Interviewer: What surface does the binder cover?

Designer: A mostly helical patch on the S23 ribosomal protein from Bacteroidota, where stretches near the two ends of the sequence bring aromatic and polar side chains together. The binder is a nanobody that meets it through CDR1 and CDR2. Every structure and outcome here is computed, with nothing measured in a lab.

Interviewer: The target sequence is: MTKSFEEFEVYKKGILLAKLIFELVNNKPFEREFGFKDQIKRAVISITNNIAEGSEYNNNKQFIKYLKIAKGSCSEVRSMLILAKELELTSPLEIEKSYYLSIEISQNLSNFIKYLKTKM

The starting nanobody is: QLQLQESGPGLVKPSETLSLTCTVSGGSIGTDPQPWGWIRQPPGKGLEWIGHIVVGVMTEYNPSLENRVTISVDTSKNQFSLKLSSVTAADTAVYYCARNVGEDDGEVLADYRGQGTLVTVSS

Folding the sequences together gives this model.
């Protein structure tokens, strides 16, 4: 691939998800939920960092390894959004966009992995 | 059976935006790693690759058109689209949506394509 990681669709969506998560946890219900905020922020940052890091290898097998890690971090974000709703720290309406975006990112990462396999 | 169907206006005025949608049935755009995209054939001329998207990965456009073209996907509707801005009479062509779309050494490639839709750019 000759394109840099910031041009990948899934990377751009990961940045958008990070913005949504940082905005969400700045709301009052999360004010003293320090552990929750720290963990979900680390998880969402991990998505984009692993896409970026994996993209710099001249080795599709290594890139796939990092994309799988990014997909795992995406699942962690989605799980924490569900948890925040169940603990009444947020509402279904407030997380709707980030929840569906996390599903979309996971699907995009799966397709990216398949794409790289077709190049091997 | 995989089927692709183009839809959109057949007449577009000069300087406006040509907008087409491809609806896919018998397959899933979001889980298929092949390039999905658009080709066209101006009257009396050969096929021209417009561009393609690998979902979640990247979009590539014909350099001669890249300033005016946008390809996007809606995986929930199993559709992808073409927008071509600032059209002129030179953009009059039969437009096809296709799977596994690309260009190799000047030759347009695709494994499945729609039946095509004529778009005329005219006052």
């Amino acid at each position: 691939m000759t394109k840099s990681f910031e041009e990948f669709e899934v990377y751009k969506k990961g940045i958008l998800l990070a913005k949504l998560i940082f905005e969400l946890v700045n709301n009052k219900p999360f004010e003293r939920e320090f552990g929750f905020k720290d963990q979900i922020k680390r998880a969402v940052i991990s998505i984009t960092n692993n896409i970026a890091e994996g993209s710099e290898y001249n080795n599709n097998k290594q890139f796939i390894k990092y994309l799988k890690i990014a997909k795992g971090s995406c699942s962690e974000v989605r799980s924490m959004l569900i948890l925040a709703k169940e603990l009444e720290l947020t509402s279904p309406l407030e997380i709707e966009k980030s929840y569906y975006l996390s599903i979309e990112i996971s699907q995009n990462l799966s397709n990216f992995i398949k794409y790289l396999k077709t190049k091997m | 059976q995989l089927q692709l169907q183009e839809s959109g206006p057949g007449l577009v005025k000069p300087s406006e935006t040509l907008s087409l949608t491809c609806t896919v049935s018998g397959g899933s755009i979001g889980t298929d790693p092949q390039p999905w995209g658009w080709i066209r054939q101006p009257p009396g001329k050969g096929l021209e690759w417009i561009g393609h998207i690998v979902v979640g990965v990247m979009t590539e456009y014909n350099p001669s058109l890249e300033n005016r073209v946008t390809i996007s996907v809606d995986t929930s509707k199993n559709q992808f689209s073409l927008k071509l801005s600032s059209v002129t009479a030179a953009d009059t062509a039969v437009y096809y949506c296709a799977r596994n779309v690309g260009e190799d050494d000047g030759e347009v490639l695709a494994d499945y394509r729609g039946q095509g839709t004529l778009v005329t750019v005219s006052s």

Numbering runs sequentially along each chain. What happens with binder Pro33 to Gly?

Designer: Pro33, in CDR1, rests against target Lys114, Tyr115 and Thr118. With glycine, predicted binding is much stronger, and this variant becomes the baseline. The backbones of binder Gly33 and Asp32 now hydrogen-bond to target Asn111, although binder Val57 loses contact with Tyr115. Removing the rigid ring probably lets the loop settle against Asn111.

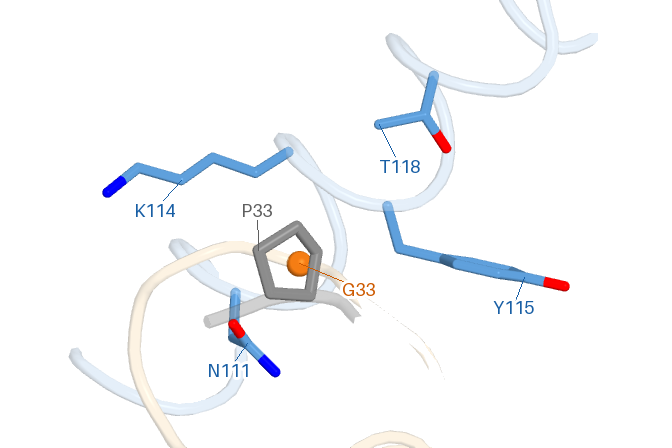
Pro33 to Gly, with the old side chain gray, the new residue orange, and target Asn111, Lys114, Tyr115 and Thr118 blue. Each close-up shows one of several predicted models, with close polar atoms joined by dashes; only those that persist from model to model count as bonds in the text.

Interviewer: And Gly33 to His?

Designer: Gly33 has that backbone bond to target Asn111. Predicted affinity falls sharply, so glycine stays. Histidine leans on target Lys114 and Tyr115, and binder residues 32 and 33 lose their bonds to Asn111 while Gly30 gains one. Like proline, it may wedge a ring where the loop needs room.

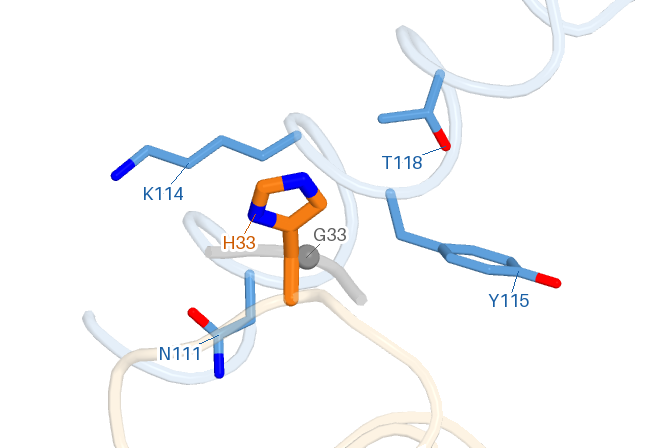
Gly33 to His beside target Asn111, Lys114, Tyr115 and Thr118.

Interviewer: What about Thr31 to Trp, in the same loop?

Designer: The Thr31 backbone hydrogen-bonds to target Lys114. The variant underperforms in silico and is set aside. Tryptophan keeps the bond and reaches target Gln107, while binder Pro35, Met58 and Glu60 gain contacts with target Tyr115, Phe8 and Lys3, respectively. These added contacts don't explain the decline.

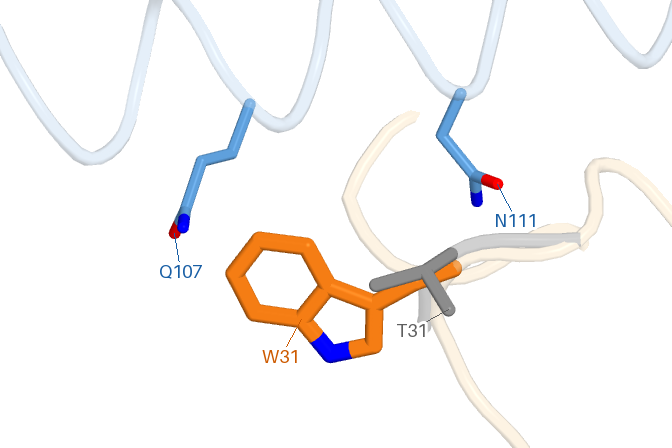
Thr31 to Trp with target Gln107 and Asn111.

Interviewer: How does Val57 to Leu fare in CDR2?

Designer: Val57 sits against target Phe8 and Phe112 and shares a backbone-to-backbone hydrogen bond with Glu9. Predicted binding is weaker, so valine remains. Leucine preserves all of that and adds target Tyr115. Perhaps the shorter, beta-branched valine better supports the backbone shape needed for pairing.

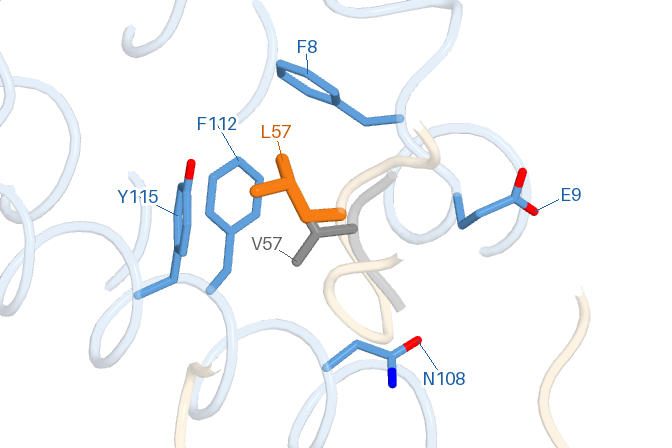
Val57 to Leu among target Phe8, Glu9, Asn108, Phe112 and Tyr115.

Interviewer: What does Gly33 to Thr do?

Designer: In the baseline, Gly33 bonds through its backbone to target Asn111. Predicted affinity rises, and threonine is carried forward. It makes no steady target contact itself, and binder Asp32 loses its Asn111 bond. However, binder Gly30 gains a backbone bond to Asn111, Gln34 settles against that same residue, and Thr31 meets target Gln107. Threonine may shape the loop without pressing a ring against the helix as proline and histidine do. The Gly30 bond alone can't be the explanation, since the histidine variant has it too.

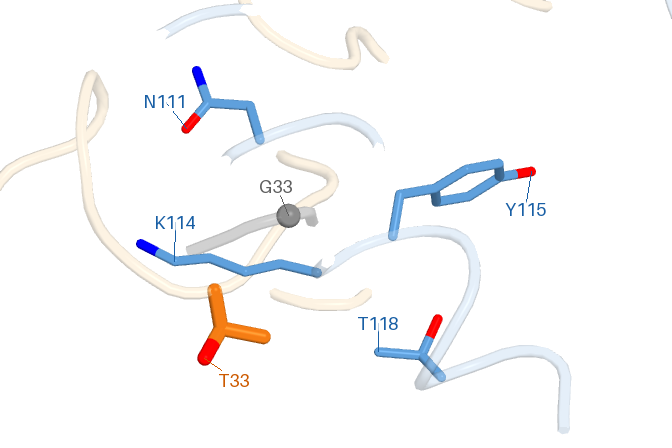
Gly33 to Thr near target Asn111, Lys114, Tyr115 and Thr118.

Interviewer: From that baseline, what about Met58 to Phe?

Designer: Met58, in CDR2, lies against target Lys3, Phe8 and Tyr115. This replacement weakens predicted binding and is dropped. Phenylalanine keeps those partners and adds target Met1 and Phe112, while binder Val57 picks up Phe8. A flexible methionine may fit among these residues more comfortably than a rigid ring, even one that reaches further across the patch.

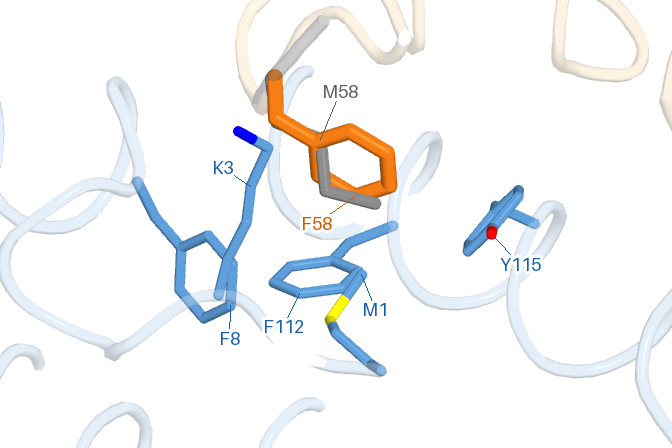
Met58 to Phe amid target Met1, Lys3, Phe8, Phe112 and Tyr115.

Interviewer: And Pro35 to Ala?

Designer: Pro35, in CDR1, rests on target Tyr115. Alanine underperforms by a wide margin in silico, so proline stays. The prediction gives no reliable placement for the binder, leaving no new contacts to describe. Proline rings often sit well on aromatic side chains, and this one may also stiffen the loop.

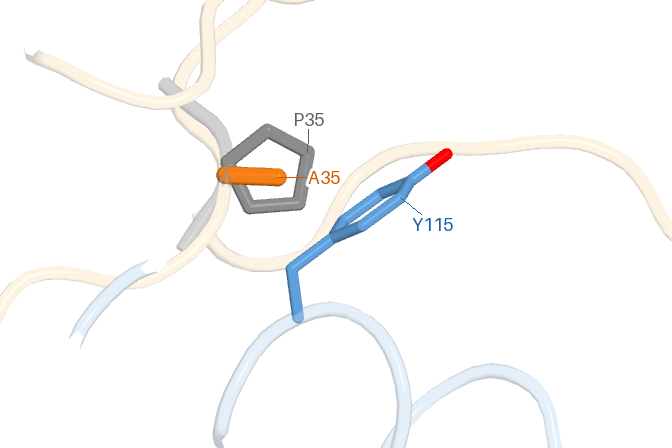
Pro35 to Ala with target Tyr115.

Interviewer: What comes of Asp32 to Leu?

Designer: Asp32, also in CDR1, only grazes target Asn111 and Lys114. Predicted affinity falls steeply, and the baseline holds. The modelled complex is too uncertain to interpret, and such light contacts don't account for the loss. Aspartate might support the loop's turn or complement the positive charge of Lys114 in ways leucine cannot.

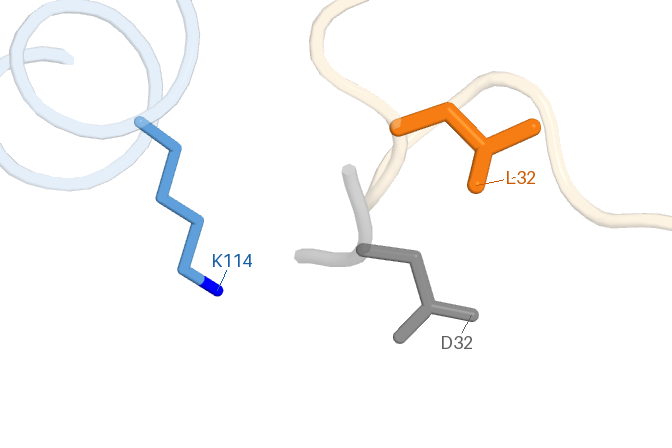
Asp32 to Leu near target Lys114.

Interviewer: How about Gln34 to Tyr?

Designer: Gln34 lies against target Asn111. With tyrosine, predicted binding is much weaker, so it isn't kept. The ring only brushes target Lys114, while binder Thr33 now presses on Asn111 and Lys114. Backbone hydrogen bonds disappear from binder Gly30, Thr31 and Thr59 to target Asn111, Lys114 and Lys3, respectively. The bulkier side chain seems to disturb the seating of both loops.

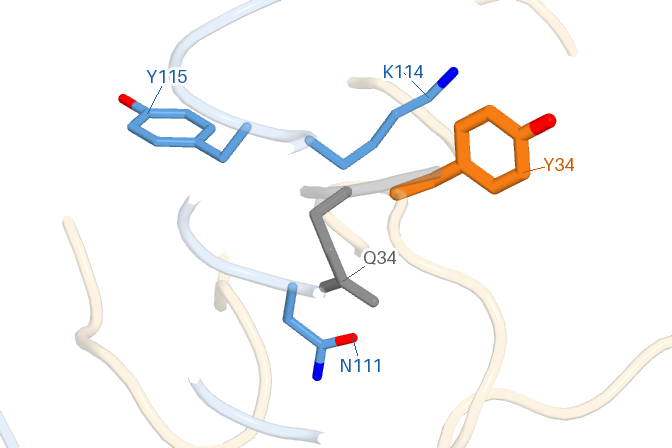
Gln34 to Tyr beside target Asn111, Lys114 and Tyr115.

Interviewer: And Gln34 to Leu?

Designer: The starting point is again glutamine against target Asn111. This variant falls far below the baseline in predicted affinity, and glutamine stays. No dependable arrangement of the complex emerges. Since leucine is much smaller than tyrosine, bulk alone is an unlikely explanation. Together they suggest that a flexible, polar amide suits the spot beside Asn111.

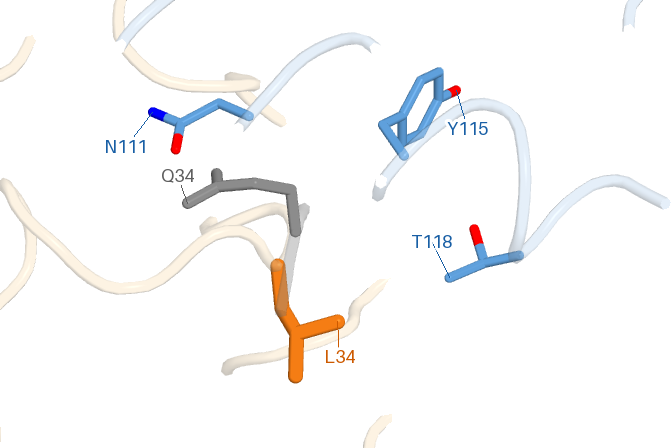
Gln34 to Leu with target Asn111, Tyr115 and Thr118.

Interviewer: In CDR2, what happens with His52 to Tyr?

Designer: His52 makes only glancing contact with target Tyr115. Predicted binding is far weaker, so histidine is retained. The binder's position can't be predicted with confidence. The larger ring and its hydroxyl may crowd this edge of the interface, though the original contact offers little evidence.

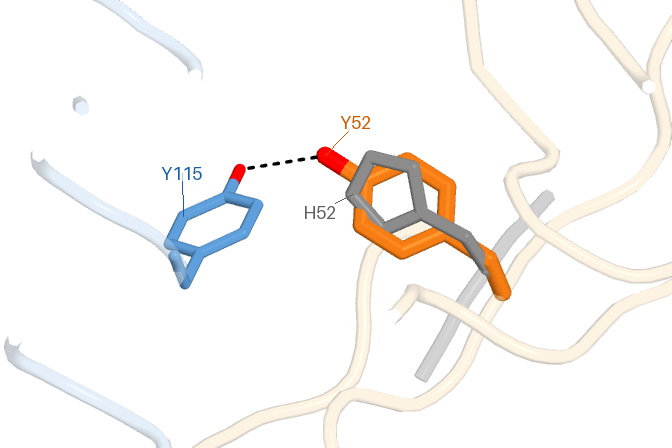
His52 to Tyr next to target Tyr115.

Interviewer: What about Val54 to Gln?

Designer: Val54, in CDR2, nestles against target Asn111 and Tyr115. The variant underperforms heavily in silico and is discarded. Its predicted placement is too doubtful to show contacts. A compact, nonpolar side chain probably fits this space, whereas glutamine is longer and brings an amide that needs hydrogen-bond partners.

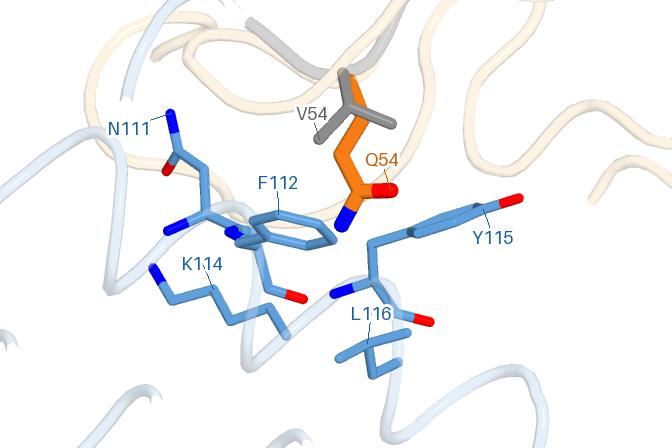
Val54 to Gln, laid onto the baseline's pose, with target Asn111, Phe112, Lys114, Tyr115 and Leu116.

Interviewer: How does Met58 to Ile compare?

Designer: Met58 spans target Lys3, Phe8 and Tyr115. There is a large fall in predicted affinity, so methionine remains. No trustworthy binding geometry comes out for isoleucine. Taken with phenylalanine, this suggests that being hydrophobic isn't enough here, and that the site prefers a long, unbranched chain.

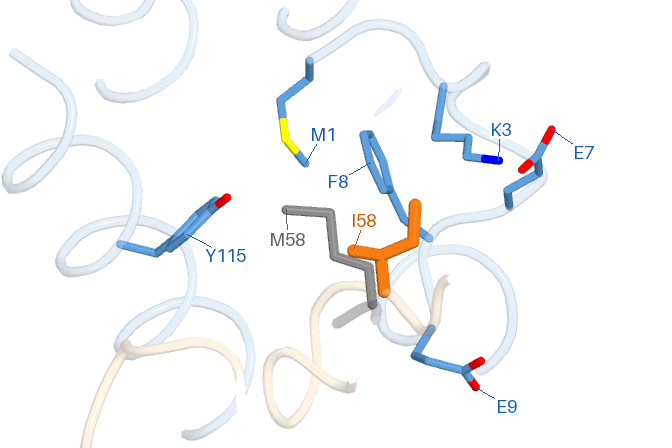
Met58 to Ile among target Met1, Lys3, Glu7, Phe8, Glu9 and Tyr115.

Interviewer: And Gly30 to Pro, in CDR1?

Designer: Gly30 hydrogen-bonds through its backbone to target Asn111. Proline makes predicted binding weaker, and glycine stays. The bond survives, so the contacts don't explain the result. Proline may restrict a backbone that benefits from glycine's freedom.

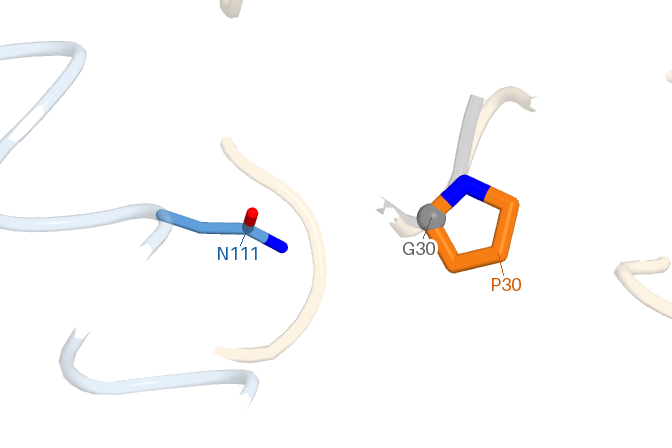
Gly30 to Pro beside target Asn111.

Interviewer: What does His52 to Phe do?

Designer: His52 just skims target Tyr115. The variant underperforms in silico, leaving the baseline unchanged. Phenylalanine makes fuller contact with Tyr115, but binder Glu60 loses its hydrogen bond to that tyrosine. The trade may be unfavorable, and both replacements here are consistent with a preference for histidine's smaller, polar ring.

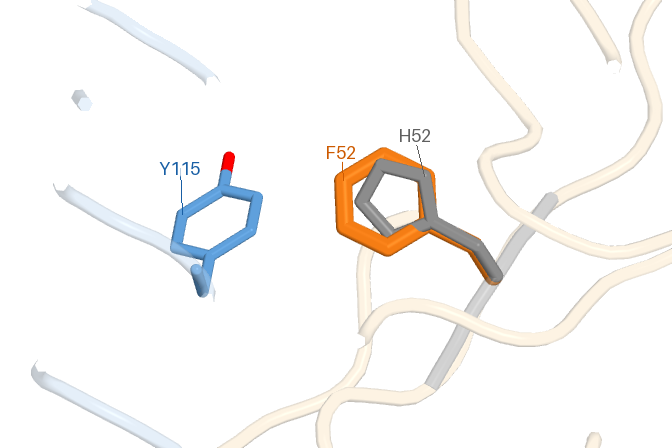
His52 to Phe with target Tyr115.

Interviewer: Which design comes out best overall?

Designer: The Thr33 variant, which differs from the start only by Pro33 to Thr. Its predicted binding is much stronger than the starting nanobody's, and its interface is modelled with confidence.

Its sequence is: QLQLQESGPGLVKPSETLSLTCTVSGGSIGTDTQPWGWIRQPPGKGLEWIGHIVVGVMTEYNPSLENRVTISVDTSKNQFSLKLSSVTAADTAVYYCARNVGEDDGEVLADYRGQGTLVTVSS

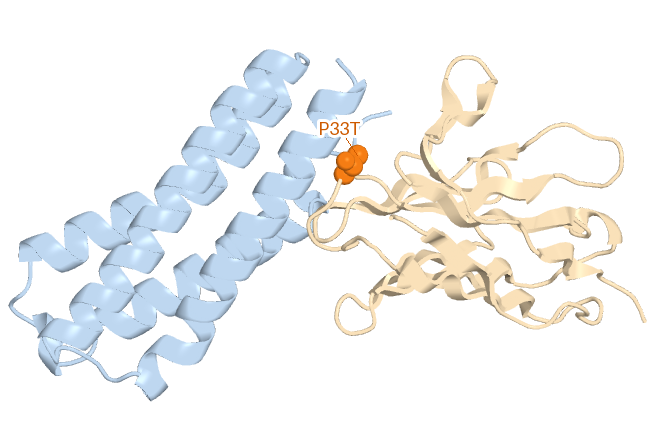
The whole final complex, with the target pale blue, the binder pale orange and the side chain from Pro33 to Thr as orange spheres.

Interviewer: So what does this target want from a binder?

Designer: The predictions favor backbone hydrogen bonds combined with closely fitted side chains around target Asn111 and Tyr115. The backbones of binder Gly30 and Val55 bond to target Asn111, Thr31 to Lys114, and Thr59 to Lys3, while binder Gly56 and Val57 pair with the backbone of target Val10 and Glu9.

In CDR1, they favor glycine at 30, modest threonines at 31 and 33, aspartate at 32, a polar glutamine at 34 beside target Asn111, and proline at 35 on Tyr115. In CDR2, they favor histidine at 52, compact valines at 54 and 57, and a flexible methionine at 58 across target Lys3, Phe8 and Tyr115, with binder Glu60 free to hydrogen-bond to that tyrosine.

They argue against rings at binder positions 30, 31, 33 and 58, branching at 58, hydrophobic replacements at 32 and 34, trimming Pro35, and larger side chains at 52, 54 and 57. On this surface, added contact often comes with weaker predicted binding, and the shape of the loops appears to matter more.